The target is a STAS/SEC14 domain-containing protein from a Rhodospirillaceae bacterium.

Target sequence: MTERGGAGGLAHGIDRGVTYRIDPDRRLVVVTYIGAVTLDDIRTAQQMARADPAFDPGFAVLMDGLHADFSALSAEDLAKIARATPSARGGRRAIVVDTQLNYGLARMFSSISEAQGQGFPFALFDNLEDALRWLNG

Starting nanobody (VHH), numbered sequentially along the chain: QVQLQESGGGLVQAGGSLRLSCAASGTTVEYRSMGWYRQAPGKQREWVAGILYSDITLYADFVKGRFTISRDNAKNTVFLQMNSLKPEDTAVYYCNRMGPDLRTGLGPWGKGTQVTVSS

Every structure and binding outcome described here is a computed prediction, and nothing has been measured.

The first design swaps the binder's Ser33 to Gly in CDR1, and Tyr53 to Phe and Ser54 to Pro in CDR2. Ser33 hydrogen-bonds to target His67, and Ser54 has a backbone hydrogen bond with target Arg21. Tyr53 hydrogen-bonds to target Arg26 and rests on a hydrophobic patch formed by the target's Val30, Leu62, Leu128 and Leu132. Together the swaps are predicted to stabilize the complex, and all are carried forward. Phe53 keeps the patch, Pro54 lies against target Met1, Arg21 and Val30, and Gly33 only grazes His67. Binder Asp55 gains a salt bridge to Arg21, and binder Thr28 a hydrogen bond to target Glu129. Proline may stiffen the loop while adding nonpolar contact, but no single swap can be credited.

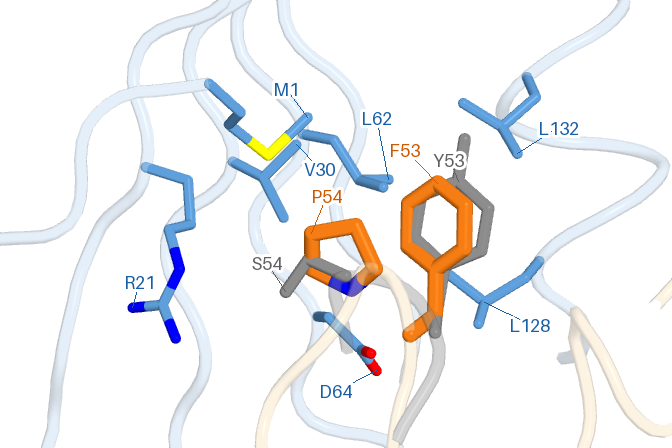
Tyr53 to Phe and Ser54 to Pro near target Arg21, Val30, Leu62, Leu128 and Leu132, with old side chains in gray, new ones in orange and target residues in blue. The close-ups each come from a single predicted structure, whose polar contacts are dashed; only those that persist from model to model count as bonds in the text.

In CDR3, the next design swaps Asp101 to Pro and Arg103 to Asn. Asp101 has no lasting contact with the target, while Arg103 forms a salt bridge with target Asp15. Predicted affinity increases, making this the best design so far. Pro101 stays off the target and Asn103 merely brushes target Ile14. Nearby, binder Met98 gains a backbone hydrogen bond to target His67 and binder Pro100 settles against target His67 and Leu101, although the Thr28 bond is lost. A better-seated loop may be worth more than the salt bridge.

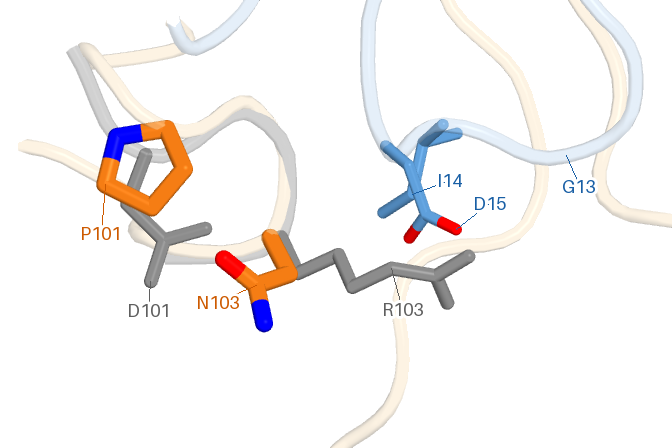
Arg103 to Asn and Asp101 to Pro, with target Gly13, Ile14 and Asp15.

Binder Arg32, which leans on target Leu66, is then swapped to Lys, and Gly99, at the edge of target His67, to Tyr. This design is expected to be a weaker binder and is set aside. Lys32 pairs with target Glu129 and Tyr99 hydrogen-bonds to target Asp98, but the backbone bond from binder Met98 to His67 disappears. The new polar contacts may not repay the disturbance to CDR3.

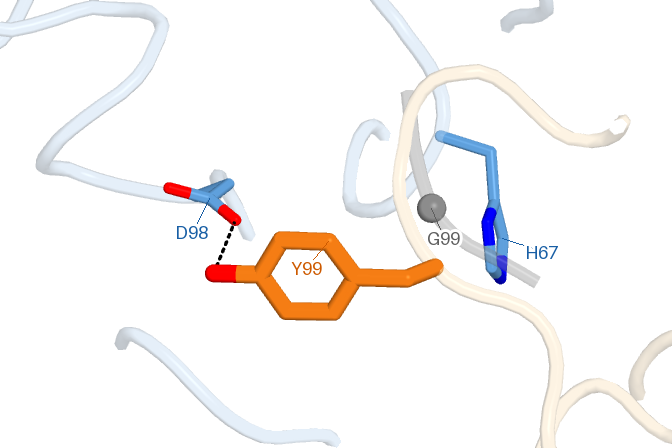
Gly99 to Tyr, with target His67 and Asp98.

Another design combines Asp55 to Gly, Ile56 to Glu and Met98 to Ala. In the best design so far, Asp55 pairs with target Arg21, Ile56 covers target Leu10, Thr19 and Thr32, and Met98 has its backbone bond to His67. Predicted affinity decreases sharply. Ala98 preserves that bond, whereas Gly55 and Glu56 hardly reach Arg21 and Thr19, respectively. The damage probably lies in CDR2, which gives up a salt bridge and puts a charge where a nonpolar side chain fitted.

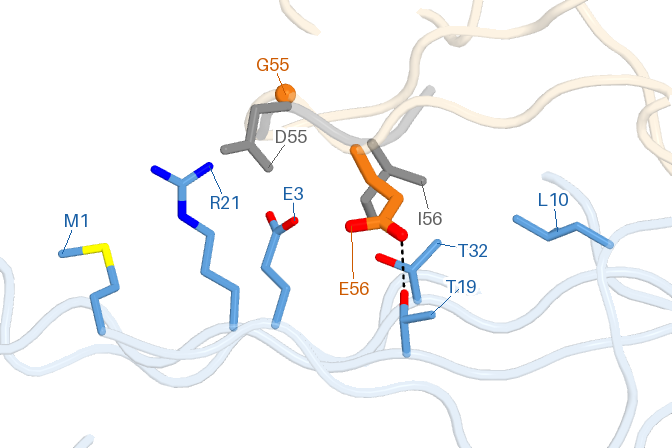
Ile56 to Glu and Asp55 to Gly, with target Leu10, Thr19, Arg21 and Thr32.

Met98 to Tyr, made alone, changes a binder residue that holds target His67 by a backbone hydrogen bond. The swap is predicted to impair binding. Tyr98 rests against His67 without that bond, and binder Leu102 loses its own contact with the histidine. The bulky ring seems to disturb the way the loop meets His67.

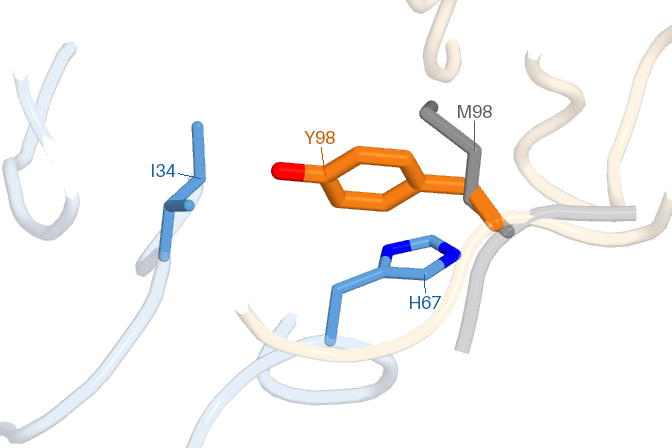
Met98 to Tyr, with target Ile34 and His67.

The next design swaps Phe53 to Tyr and Pro100 to Gly. Phe53 touches the hydrophobic patch and target Arg26, and Pro100 touches target His67, Ala68, Asp98 and Leu101. Predicted affinity is essentially unchanged, and neither swap is kept. Tyr53 holds the patch and recovers the hydrogen bond to Arg26, while Gly100 makes only glancing contacts. Binder Arg32 leaves Leu66, and the Met98 backbone bond is lost. Either a gain offsets a loss, or neither swap matters much.

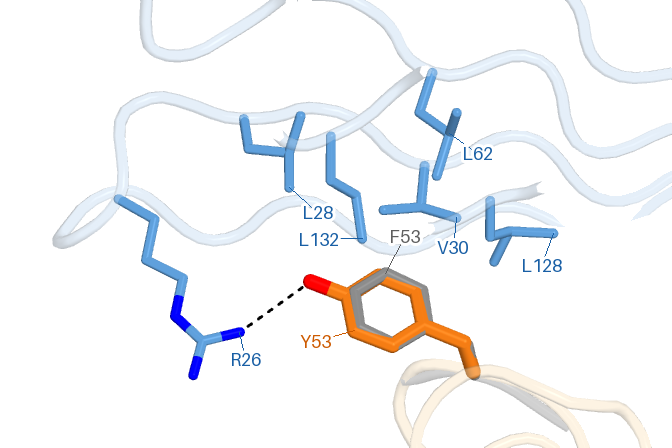
Phe53 to Tyr, with target Arg26, Val30, Leu62, Leu128 and Leu132.

Phe53 to Leu, Asp55 to Phe and Asn103 to Val together replace the ring on the hydrophobic patch, the partner of target Arg21 and a residue that skims target Ile14. They are predicted to destabilize the complex greatly. The nanobody can no longer be placed reliably on the target, so there are no new contacts to interpret. Shrinking the ring while removing the neighboring salt bridge is a plausible cause.

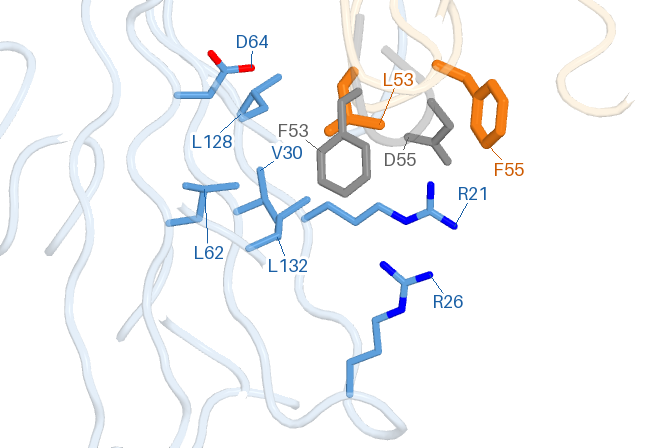
Phe53 to Leu and Asp55 to Phe, with target Arg21, Val30, Leu62, Leu128 and Leu132.

Back in CDR3, a design swaps Leu102 to Tyr and Asn103 to Leu. Leu102 lies against target Ile14, Ile34 and His67, and Asn103 just reaches Ile14. Binding is predicted to stay about the same, so the best design so far stands. Tyr102 keeps the Ile34 contact and hydrogen-bonds to the backbone of Ile14, while Leu103 finds no steady partner. Position 102 appears to accept another large side chain that still covers Ile34.

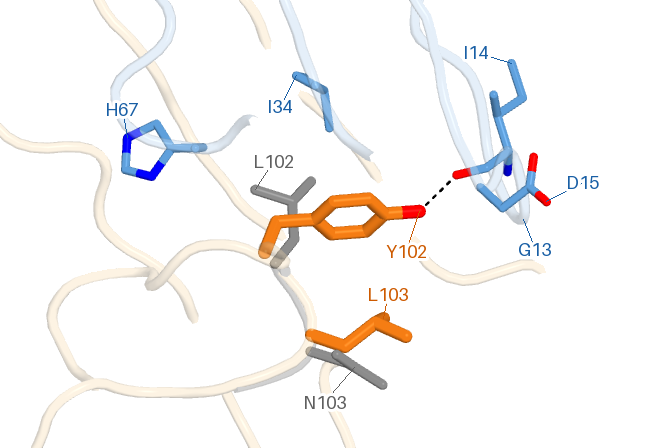
Leu102 to Tyr and Asn103 to Leu, with target Ile14, Ile34 and His67.

In CDR1, Tyr31 to Pro is paired with Arg32 to Ser. Tyr31 lies across target Glu129 and Leu132, and Arg32 against target Leu66. The result is expected to be a weaker binder. Pro31 touches target Leu128 and Glu129 but misses Leu132, and Ser32 only grazes Glu129. Binder Phe53 picks up target Leu28, while binder Leu58 loses target Leu10. The shorter side chains probably cover this part of the target less well.

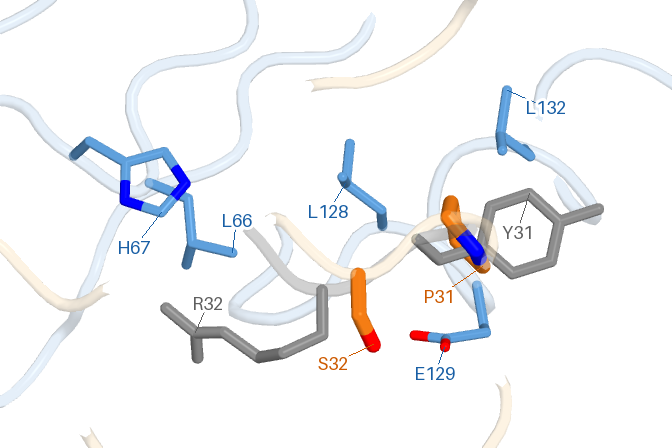
Tyr31 to Pro and Arg32 to Ser, with target Leu66, Leu128, Glu129 and Leu132.

Tyr31 to Gln and Gly99 to Gln come next, replacing the ring on target Glu129 and Leu132 and the glycine beside target His67. Predicted affinity decreases steeply. The nanobody shifts on the target, Gln31 contacts Leu128 and Glu129 but not Leu132, and Gln99 has no stable contact. Binder Met98 loses its backbone bond to His67, and Leu102 also comes away from it. Losing the ring and losing the glycine may both contribute.

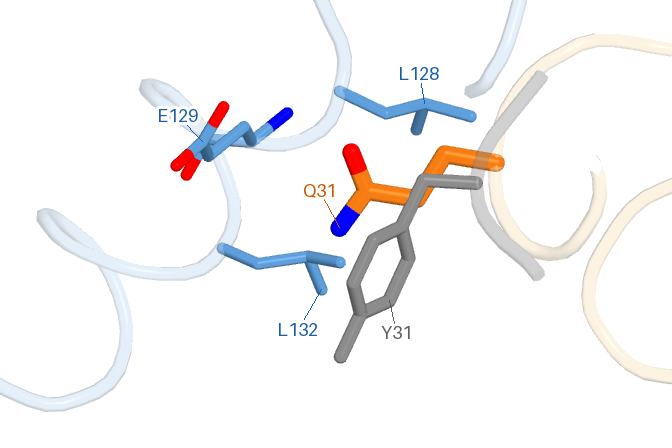
Tyr31 to Gln, with target Leu128, Glu129 and Leu132.

A further design swaps Asp55 to Glu, Thr57 to Gly and Asn103 to Ala. Asp55 forms the salt bridge to target Arg21, Thr57 has no regular target contact, and Asn103 brushes target Ile14. The combination is predicted to impair binding. Glu55 scarcely meets Arg21, and neither Gly57 nor Ala103 engages the target. Binder Arg32 and Leu58 lose target Leu66 and Leu10, respectively. Glutamate keeps the charge but may be too long for the salt bridge, and a glycine at 57 may loosen CDR2.

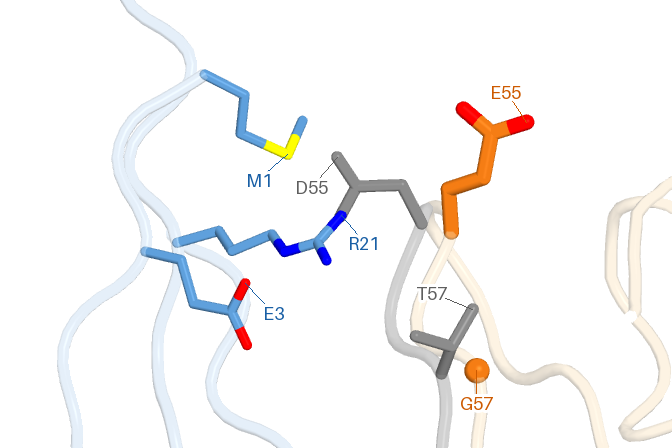
Asp55 to Glu and Thr57 to Gly, with target Met1, Glu3 and Arg21.

Leu52 to Phe is a single swap in CDR2, where the leucine sits against target Ile34 and His67. It is predicted to improve binding and becomes part of the best design so far. Phe52 touches the same residues, and binder Arg32 gains a salt bridge with target Asp98. CDR3 gives up the Met98 backbone bond, Pro100's contact with target Leu101 and Leu102's with His67. The broader ring probably fills the space over Ile34 and His67 better. Evidently the Met98 bond is dispensable here, so its loss need not explain the earlier setbacks.

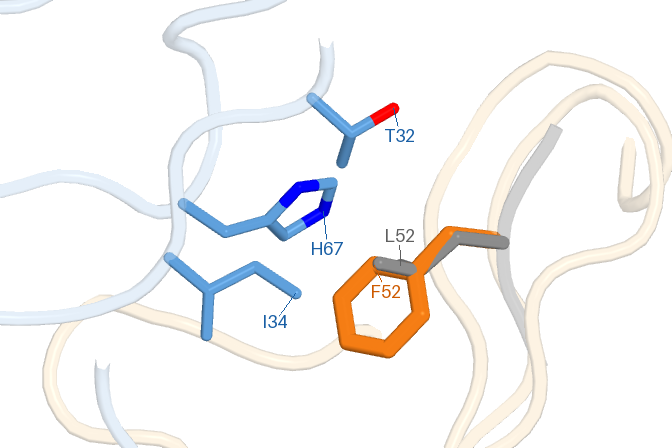
Leu52 to Phe, with target Thr32, Ile34 and His67.

On this background, Gly99 to Val alters a CDR3 residue that now has no steady target contact. The swap is predicted to destabilize the complex. Val99 finds no partner either, yet the nanobody shifts. Although Pro100 regains target Leu101, binder Tyr31 loses a contact with target Leu128 and Arg32 loses its salt bridge. Glycine may permit a backbone shape or close approach that larger residues cannot, which would also fit the Tyr and Gln designs.

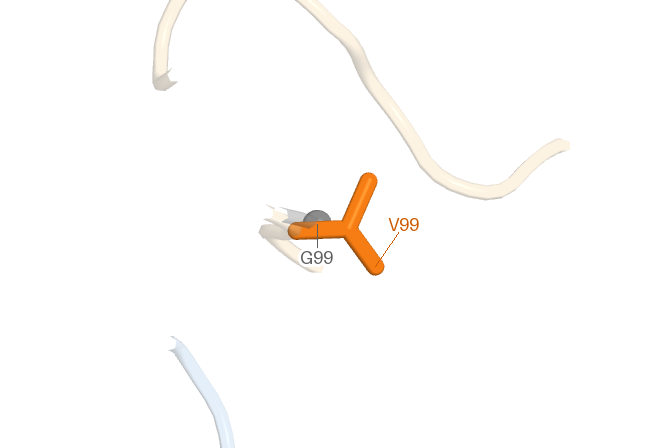
Gly99 to Val, with no target residue near enough to be drawn.

The next design swaps Pro100 to Gly and Asn103 to Arg. Pro100 now rests on target His67 and Ala68, while Asn103 has no persistent contact. Predicted affinity decreases. Arg103 restores the salt bridge to target Asp15 and binder Gly99 gains a backbone bond to His67, but Gly100 only skims the proline's former partners. Tyr31 again leaves target Leu128, and Arg32 loses its salt bridge with target Asp98. The rearranged CDR3 may gain its polar contacts at the expense of CDR1.

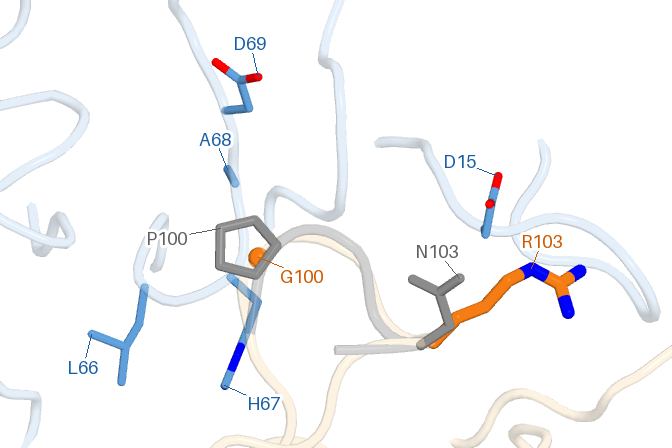
Pro100 to Gly and Asn103 to Arg, with target Asp15, His67 and Ala68.

Gly33 to Tyr changes a CDR1 residue that, in the best design so far, makes a backbone hydrogen bond to target His67. This design is expected to be a much weaker binder. Tyr33 hydrogen-bonds to target Asp64 and presses on Leu66, His67 and Leu128, and the nanobody moves. Binder Phe52 and Phe53 find extra contacts, but the Arg32 salt bridge breaks, Pro54 leaves target Arg21 and Ile56 leaves target Thr32. The ring probably acts as a wedge, making contacts of its own while displacing a better overall fit.

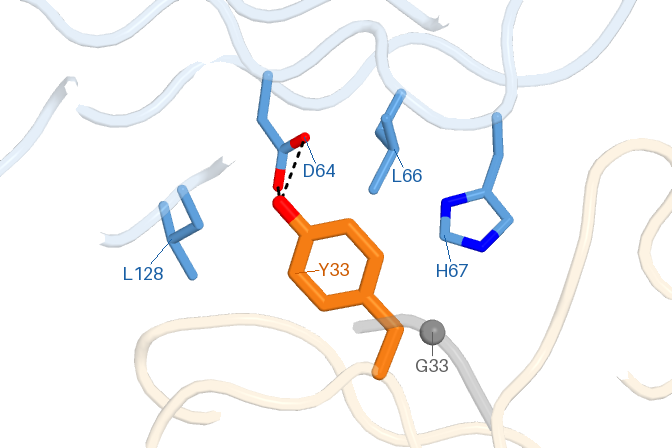
Gly33 to Tyr, with target Asp64, Leu66, His67 and Leu128.

Asn103 to Arg is also made alone, replacing a binder residue with no steady hold on the target. It is predicted to impair binding. Arg103 pairs with target Asp15 and Pro100 regains target Leu101, so the contacts do not explain the result. The cost of desolvating and ordering a long, charged side chain may exceed what the salt bridge returns.

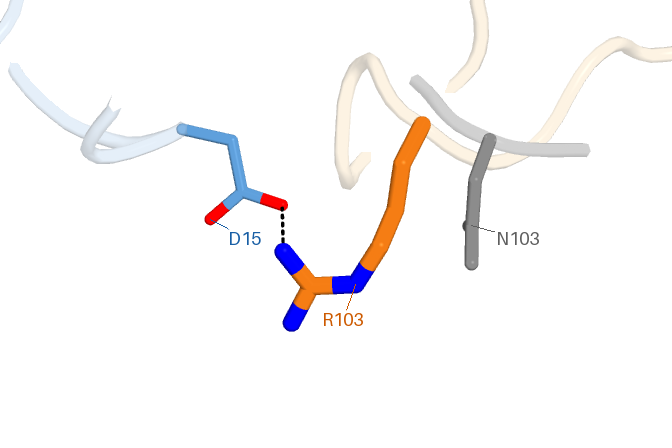
Asn103 to Arg, with target Asp15.

The best design overall is the one that introduces Leu52 to Phe, on top of Ser33 to Gly, Tyr53 to Phe, Ser54 to Pro, Asp101 to Pro and Arg103 to Asn. It is expected to be a much stronger binder than the starting nanobody, and its interface is predicted with confidence.

Final sequence: QVQLQESGGGLVQAGGSLRLSCAASGTTVEYRGMGWYRQAPGKQREWVAGIFFPDITLYADFVKGRFTISRDNAKNTVFLQMNSLKPEDTAVYYCNRMGPPLNTGLGPWGKGTQVTVSS

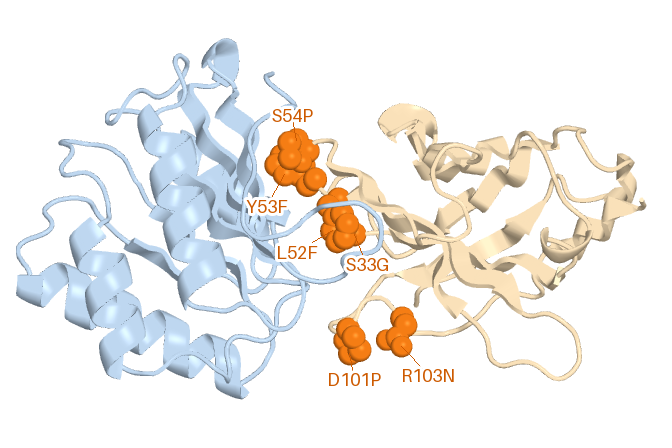
The whole final complex, with the target in pale blue, the binder in pale orange and side chains that differ from the start as orange spheres.

Against this target, the predictions favor a largely nonpolar CDR2: Phe52 on target Ile34 and His67, an aromatic ring at 53 on the patch of Val30, Leu62, Leu128 and Leu132, Pro54 against target Arg21 and Val30, and Ile56 across target Thr19, Arg21 and Thr32. Binder Leu58 and a large residue at 102 add cover on Ile34, while Pro100 rests on target His67 and Ala68. In CDR1 they favor Tyr31 on the target helix bearing Leu128, Glu129 and Leu132, Arg32 paired with target Asp98, and glycine at 33 beside His67. Binder Asp55 also seems worth keeping, although its salt bridge is not among the main final contacts and it is only ever replaced alongside other swaps.

The predictions disfavor bulk at binder positions 33 and 99, tyrosine at 98 and arginine at 103. Less certainly, because the swaps come in groups, they disfavor a charge at 56 and the loss of the rings at 31 and 53. On the whole they reward a snug nonpolar fit that leaves the nanobody in place more than an added hydrogen bond or salt bridge.